Changing a minibinder against a PfkB family carbohydrate kinase

The target was a PfkB family carbohydrate kinase from Streptomycetaceae, possibly a single domain of it, and the starting design was a 73-residue minibinder. All structures and outcomes described here were computed from a model and, however plausible, have not been checked by experiment.

Target sequence: MNTTAHEGGYDILVAGGAGVDTIVRVPELQVPPGDSLSVPPVRDYVAHTGNGVARGAHALGLATKFIDFLGDDVQGQQILAAYAADGLDFSHVVSPHGTPRGVNLVEAPGPPEAV

Starting design: GKLKVDTFLEKDGRLRIDVKMTATPEEAKKFMELLRKYAKQLPNPADIYNFESEEDYDRYSASDEPILSIVSN

Computed backbone of the complex, before any changes:
């Protein structure tokens, strides 16, 4: 017997913490006042703490339900697509405030100055 | 809406999950429907308490430190 008990059988419920981070890699964490800094191409990632917990639990084989707010926006669609691809059981309420977004500056080895 | 979720380990070994929500009344109602629906499907279904004021929540939680905090901006 397979279990539709799975519709009542989650091991873990995760609430909140889905979002999209923009990661900007910089050679150093400080920019002199009045200057600009050239960086490698910027990328967006499905992220935030609840995202990590829910996807991690799911990857470990736990029956995982994840619920959150998402915006009706590009970032929300990016999240929905990622979770559908993972087979993560996710439900959401549409938020007029938009999908949570972060911008992270990450220090990385700088490119050679000569270039 | 936005969420802040703090998880505490109670002395009896159970988890207490505090959800602070910034949302319109309609968003909050829909989210609480999801939360209650799926909380009942856990192996140990959770009791859910709702606080309408920050003062009542602060008094309820004042001496606790969470073991995990999740913020949905």
């Amino acid at each position: 017997m397979n279990t539709t008990a799975h519709e009542g059988g989650y091991d873990i419920l995760v609430a909140g913490g889905a979002g999209v981070d923009t990661i900007v890699r910089v050679p150093e964490l400080q920019v002199p006042p009045g200057d600009s800094l050239s960086v490698p191409p910027v990328r967006d990632y499905v992220a935030h703490t609840g995202n990590g917990v829910a996807r991690g639990a799911h990857a470990l084989g736990l029956a995982t339900k994840f619920i959150d707010f998402l915006g009706d926006d590009v970032q929300g669609q990016q999240i929905l697509a990622a979770y559908a691809a993972d087979g993560l059981d996710f439900s959401h309420v549409v938020s007029p405030h938009g999908t949570p977004r972060g911008v992270n500056l990450v220090e990385a080895p700088g490119p050679p100055e000569a270039v | 809406g936005k969420l802040k979720v703090d998880t505490f380990l109670e002395k009896d070994g159970r988890l207490r999950i505090d959800v602070k929500m910034t949302a319109t009344p309609e968003e909050a109602k829909k989210f609480m429907e999801l939360l209650r629906k799926y909380a009942k499907q856990l192996p140990n279904p959770a009791d859910i308490y709702n606080f309408e004021s920050e003062e009542d929540y602060d008094r309820y939680s004042a001496s606790d430190e969470p073991i995990l905090s999740i913020v949905s901006n």

The binder laid its first helix across several target strands. Binder F31 rested on target I67, D68, F69 and V93, and binder L35 also met I67. Around them, binder E27 touched target F69 and P96, binder K30 touched target V93, and binder L34 touched target S91 and H92.

At one end of this surface, binder Y38 lay against target Y10, L13 and K65, binder Q41 formed a backbone-to-backbone hydrogen bond with target Y10, and binder L42 met target I12 and L13. At the other, binder strand residues L3 and M21 leaned on target F69, and binder G1 made a backbone hydrogen bond to target S95.

1. The first candidate carried G1L, and its predicted binding was weaker than that of the starting design. The binder's terminal glycine had hydrogen-bonded to target S95, but with leucine there the model could not place the binder reliably. A backbone bond requires no particular side chain, so the old contact does not explain the result. The starting design was kept.

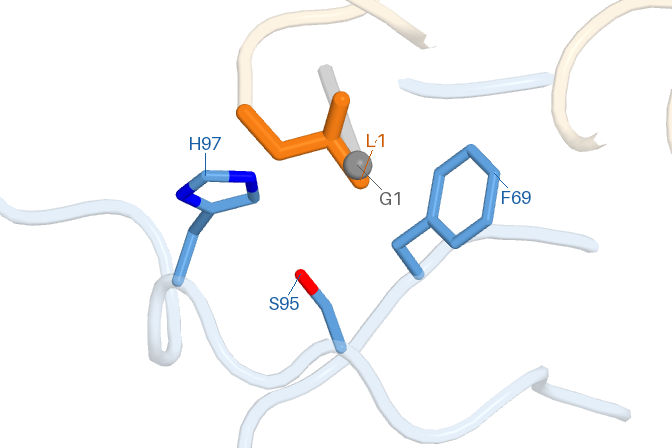
G1L laid onto the earlier design's pose near target F69, S95 and H97, with the old side chain gray, the new one orange and target residues blue. Dashes in these pictures mark polar contacts in a single prediction; some don't hold up in repeat predictions, and the text doesn't count them.

2. F31W, in the binder's first helix, also gave weaker predicted binding. Phenylalanine had sat against target I67, D68, F69 and V93, whereas the tryptophan candidate had no dependable pose. The larger ring may have been hard to fit into such a closely surrounded site, and the change was dropped.

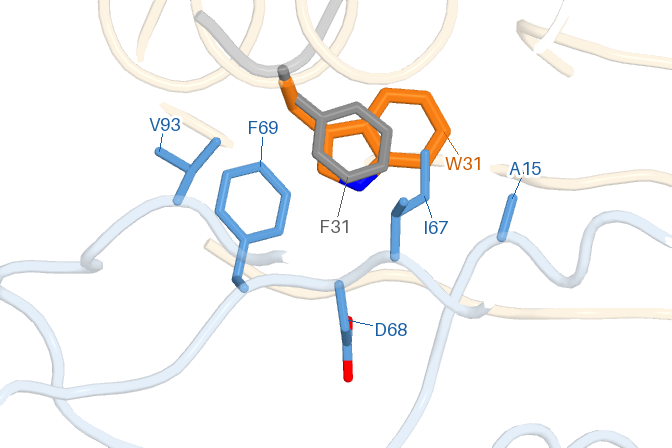
F31W with target A15, I67, D68, F69 and V93.

3. With E65K, a charge reversal in a binder loop, predicted binding became much stronger. Neither glutamate nor lysine held a steady contact with the target, so the effect was presumably indirect. Elsewhere, binder V5, L68 and I70 gained contacts with target A15, V53 and G16, respectively, while binder G1 lost its bond to target S95 and binder F31 left target V93. The added nonpolar packing may account for the gain, though how lysine brought it about is unclear. This candidate became the best design so far, and E65K was carried forward.

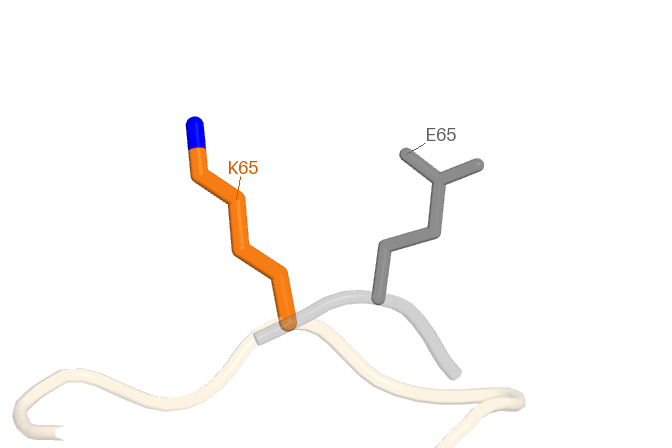
E65K, with no target residue close enough to be drawn.

4. L3G, in the binder's first strand, made predicted binding much weaker than in the best design so far. Leucine had only grazed target G16, D68 and F69, and glycine made no lasting contact. Binder Q41 also lost target G8, and binder I70 lost target T49. Glycine removes nonpolar bulk and tends to loosen strands, so leucine may have been supporting the binder's own structure. It was retained.

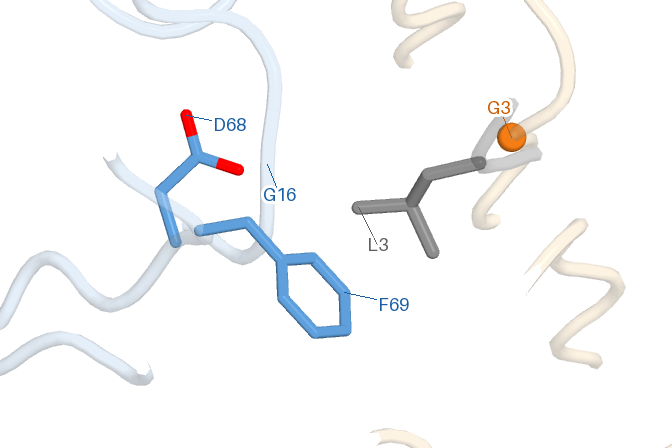
L3G with target G16, D68 and F69.

5. G1L was tried again, now alongside E65K, and predicted binding was far weaker. In this background binder G1 merely brushed target H97, yet leucine again left the placement uncertain. So faint a contact offers little explanation, and the change was discarded.

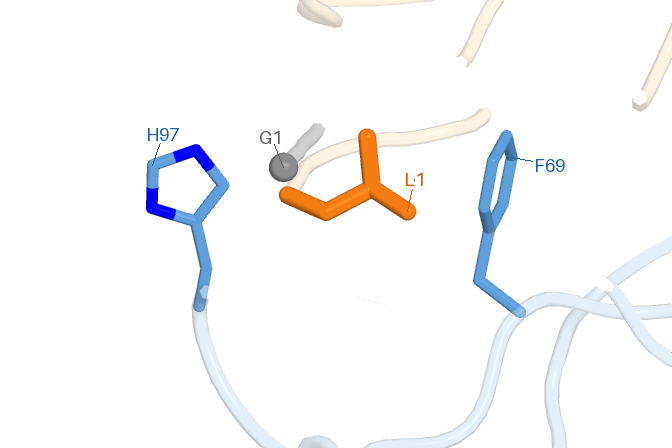
G1L with target F69 and H97.

6. The next candidate had D56E in the binder's second helix and was predicted to bind much more weakly. The change kept the negative charge and added just one methylene group. Neither residue engaged the target steadily, so the contacts leave this loss unexplained. Aspartate stayed.

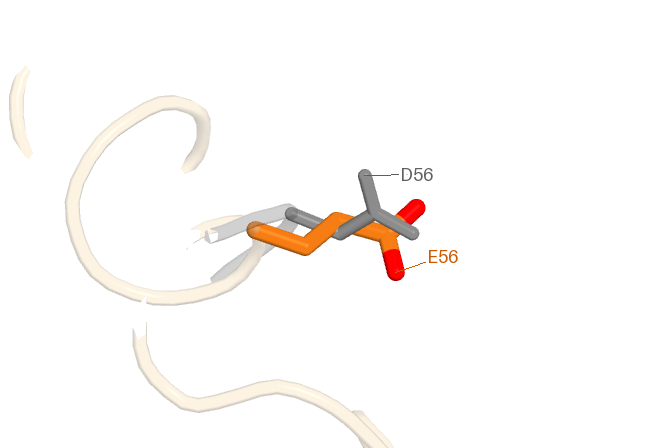
D56E, with no target residue within drawing range.

7. K11G, Y38D and Q41E were made together, and predicted binding was much weaker. Binder K11 had been in a loop without stable target contacts, but binder Y38 had covered target Y10, L13, K65 and I67, and binder Q41 had touched target E7, G8 and Y10. No trustworthy pose emerged for the candidate. Losing an aromatic ring from a largely nonpolar patch could be costly, as could putting an acid near target E7. The changes were not separated, so none can be blamed alone, and all were dropped.

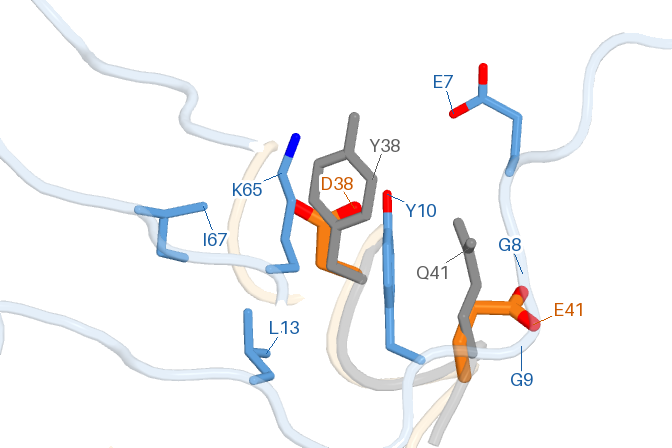
Y38D and Q41E with target E7, G8, G9, Y10, L13, K65 and I67.

8. Far weaker predicted binding followed T24S, which removed a methyl group from a binder loop. Neither side chain had a persistent contact with the target. However, the packing of binder V5, L68 and I70 on target A15, V53 and G16 disappeared. Binder G1 regained its bond to target S95, binder F31 returned to target V93, and binder L3 settled on target G16. The interface thus resembled the starting one, for reasons the contacts do not reveal. Threonine was kept.

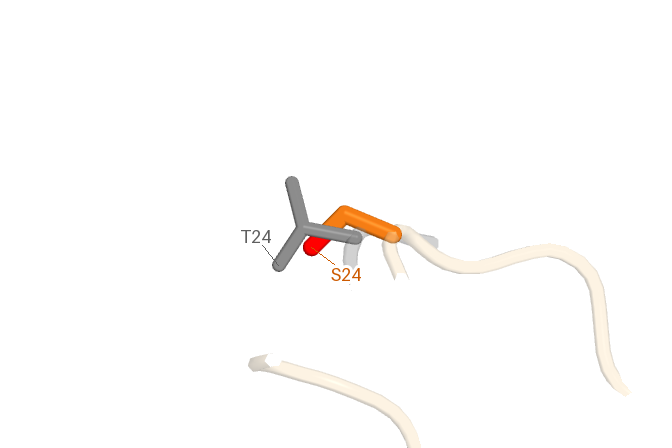
T24S, with no target residue near enough to be shown.

9. K30W, in the binder's first helix, left predicted binding much weaker. Lysine had lain against target V93, while the tryptophan candidate could not be positioned with confidence. Lysine offers a flexible hydrocarbon stem with a charged tip that can remain in water, a combination that a rigid ring may have been unable to replace. The change was not adopted.

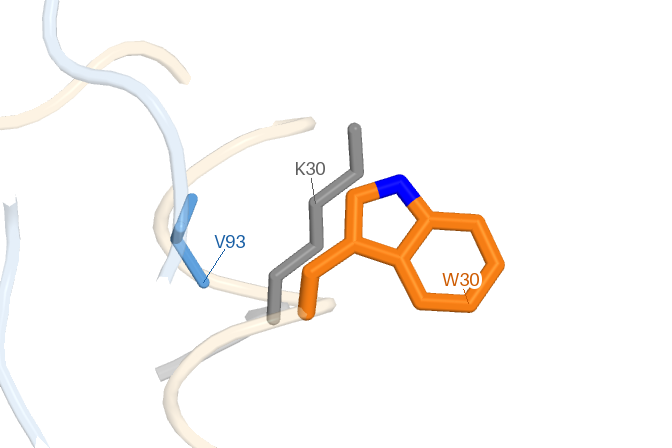
K30W with target V93.

10. For S72N, in the binder's fourth strand, the prediction was much weaker binding. Serine had lightly touched target G17, A18 and P100. Asparagine packed against G17 and P100 and formed hydrogen bonds to target H48 and the backbone of target A18, while binder Q41 lost target G8. The richer local contacts do not explain the outcome, although new hydrogen bonds may fail to repay the cost of taking polar groups out of water. Serine remained.

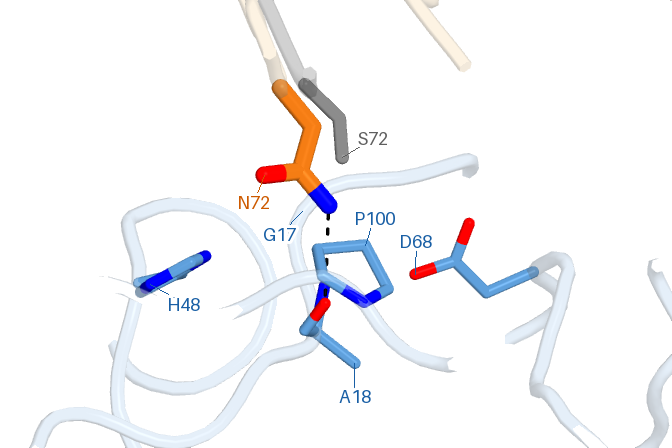
S72N with target G17, A18, H48, D68 and P100.

11. A candidate combining L3G, A23G and L42M was predicted to bind far more weakly. Binder L3 had skimmed target G16, D68 and F69, binder A23 had just reached target F69, and binder L42 had rested on target I12 and L13. After the changes, the model found no reliable arrangement. L3G had already been unfavorable alone and may have sufficed, leaving the effects of the other two unknown. None was carried forward.

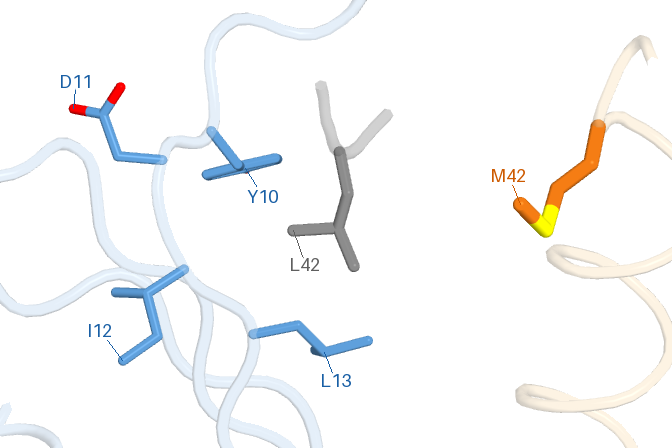
L42M laid onto the earlier design's pose, with target Y10, D11, I12 and L13.

12. L42T, in the loop after the binder's first helix, gave much weaker predicted binding. Leucine's packing on target I12 and L13 gave way to glancing contacts with target Y10, D11, I12 and L13. The shorter, more polar threonine probably covered this hydrophobic patch less well. The contacts gained with E65K also vanished, as binder L3 and V5 met target G16 and binder G1 bonded to target S95. Leucine was retained.

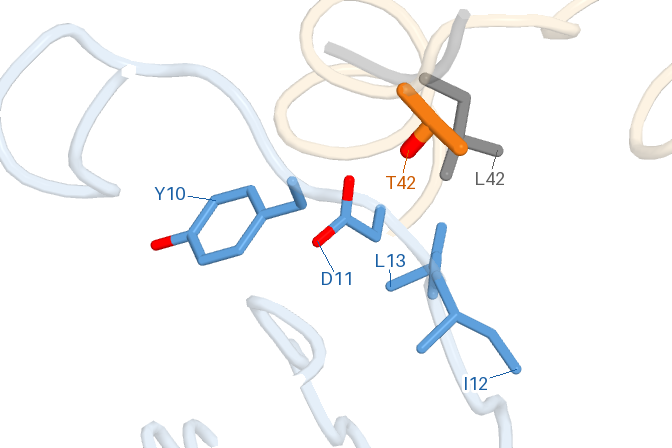
L42T with target Y10, D11, I12 and L13.

13. When K30D was introduced, predicted binding was far weaker. The binder's lysine had packed on target V93, and aspartate, like tryptophan, yielded no convincing pose. Aspartate is short, oppositely charged and less suited to helices. Together, the two substitutions suggest that lysine's flexible reach, its positive charge or both mattered, and it was kept.

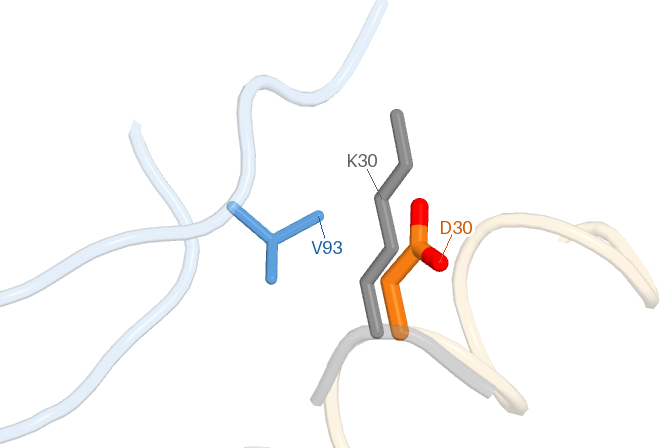
K30D with target V93.

14. The F31L candidate showed much weaker predicted binding. Binder F31 had contacted target I67, D68 and F69, whereas leucine lost I67 and reached target V93 in a shifted pose. Binder G1, L3 and A23 picked up target S95, G16 and F69, respectively, but the packing gained with E65K was lost. Since both a larger and a smaller residue had fared poorly, phenylalanine's size and flat shape appeared to suit the site. It stayed in place.

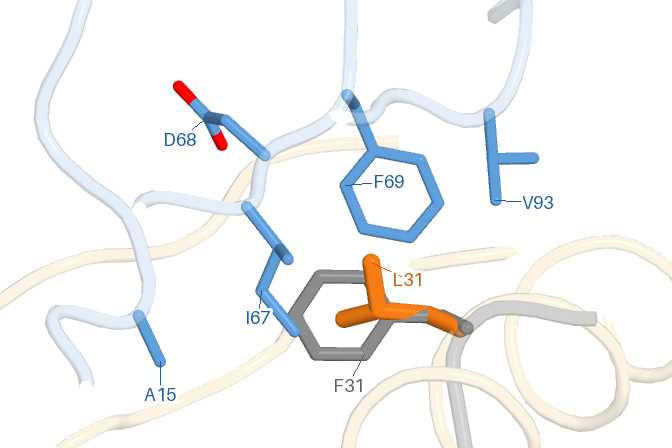
F31L with target A15, I67, D68, F69 and V93.

15. Predicted binding was much weaker with L35W, one helical turn further along the binder. Leucine had touched target I67, and tryptophan extended to target L13 and A15 as well. Binder V5 moved from target A15 to G16, binder L3 joined it, and binder G1 bonded to target S95, while binder L68 and I70 lost target V53 and G16. The bulky ring may have widened its own contact at the expense of the fit elsewhere. The change was rejected.

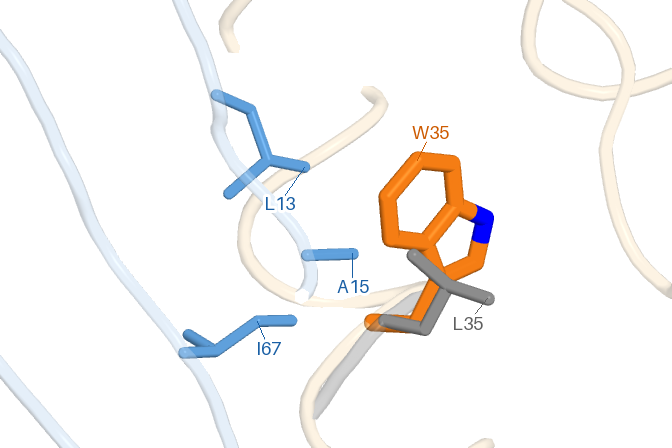
L35W with target L13, A15 and I67.

16. L3Y produced far weaker predicted binding. Binder L3 had made only light contact with target G16, D68 and F69, and with tyrosine the binder's position became uncertain. Taken with L3G, this suggests that the strand was best served by a medium-sized nonpolar side chain. Leucine was kept.

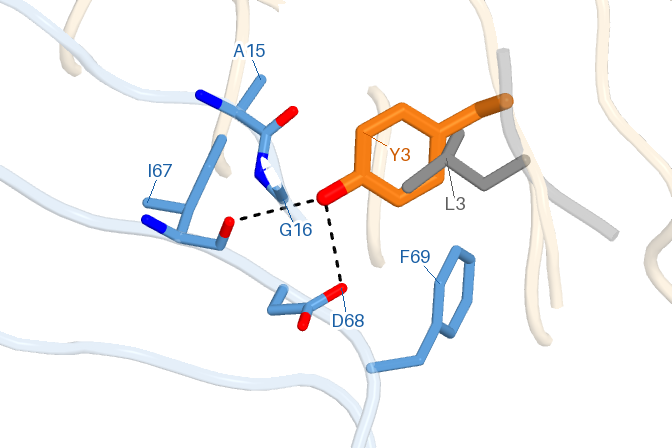
L3Y with target A15, G16, I67, D68 and F69.

17. G1F, D18N and S63K were combined, and predicted binding was stronger than in the best design so far. Binder G1 had brushed target H97, but phenylalanine made no steady contact, and neither did binder positions 18 and 63, in a strand and a loop, before or after. Elsewhere, binder E27 gained a hydrogen bond to target S95, and binder L42 added packing on target Y10. D18N and S63K made the binder more positive, as E65K had, but that is only a possible explanation, and no single change can be credited. All three were kept.

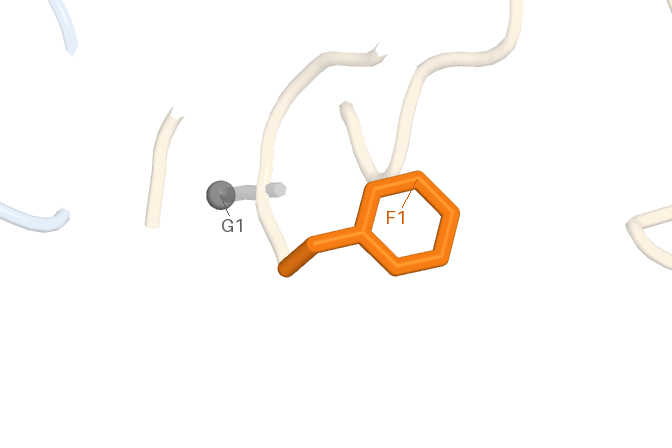
G1F, with the old binder laid onto the new pose and no target residue close enough to be drawn.

Candidate 17 was the best design overall, differing from the start by G1F, D18N, S63K and E65K. Its predicted binding was much stronger than the starting design's, and its interface was modelled with confidence.

Final design: FKLKVDTFLEKDGRLRINVKMTATPEEAKKFMELLRKYAKQLPNPADIYNFESEEDYDRYSAKDKPILSIVSN

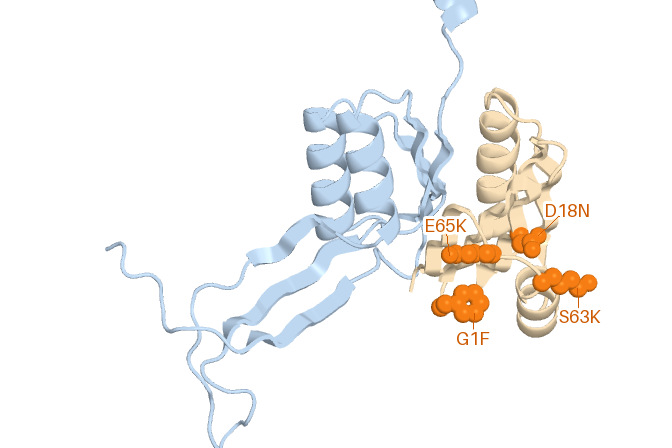
The whole final complex, with the target pale blue, the binder pale orange and the side chains that differ from the start as orange spheres.

Against this target, the predictions favored a helix presenting closely fitted nonpolar side chains to the exposed strands. On the binder, that meant phenylalanine at 31 over target I67, D68 and F69, leucine at 35 against I67, leucine at 42 against Y10, I12 and L13, and lysine at 30 beside V93. Binder Y38 covered target Y10, L13 and K65, and binder Q41 paired with the backbone of Y10, although neither was changed alone.

Other contacts in the final model went untested. Binder L34 lay on target I67, S91 and H92, binder K2 and M21 packed on target F69, and binder K2 and E27 hydrogen-bonded to target S95. Binder L68 met target V53 and binder I70 met target G16 and T49, extending the nonpolar interface in a way that several poorer candidates failed to preserve.

The predictions disfavored tryptophan at binder positions 30, 31 and 35, shorter replacements at 30, 31 and 42, glycine or tyrosine at 3, and leucine at 1. Extra local contacts, as with S72N, were no guarantee of improvement, and even D56E and T24S, conservative changes without steady target contacts, were costly. Both gains came with added positive charge away from the contact surface, a pattern worth testing further while leaving the helix's packing intact.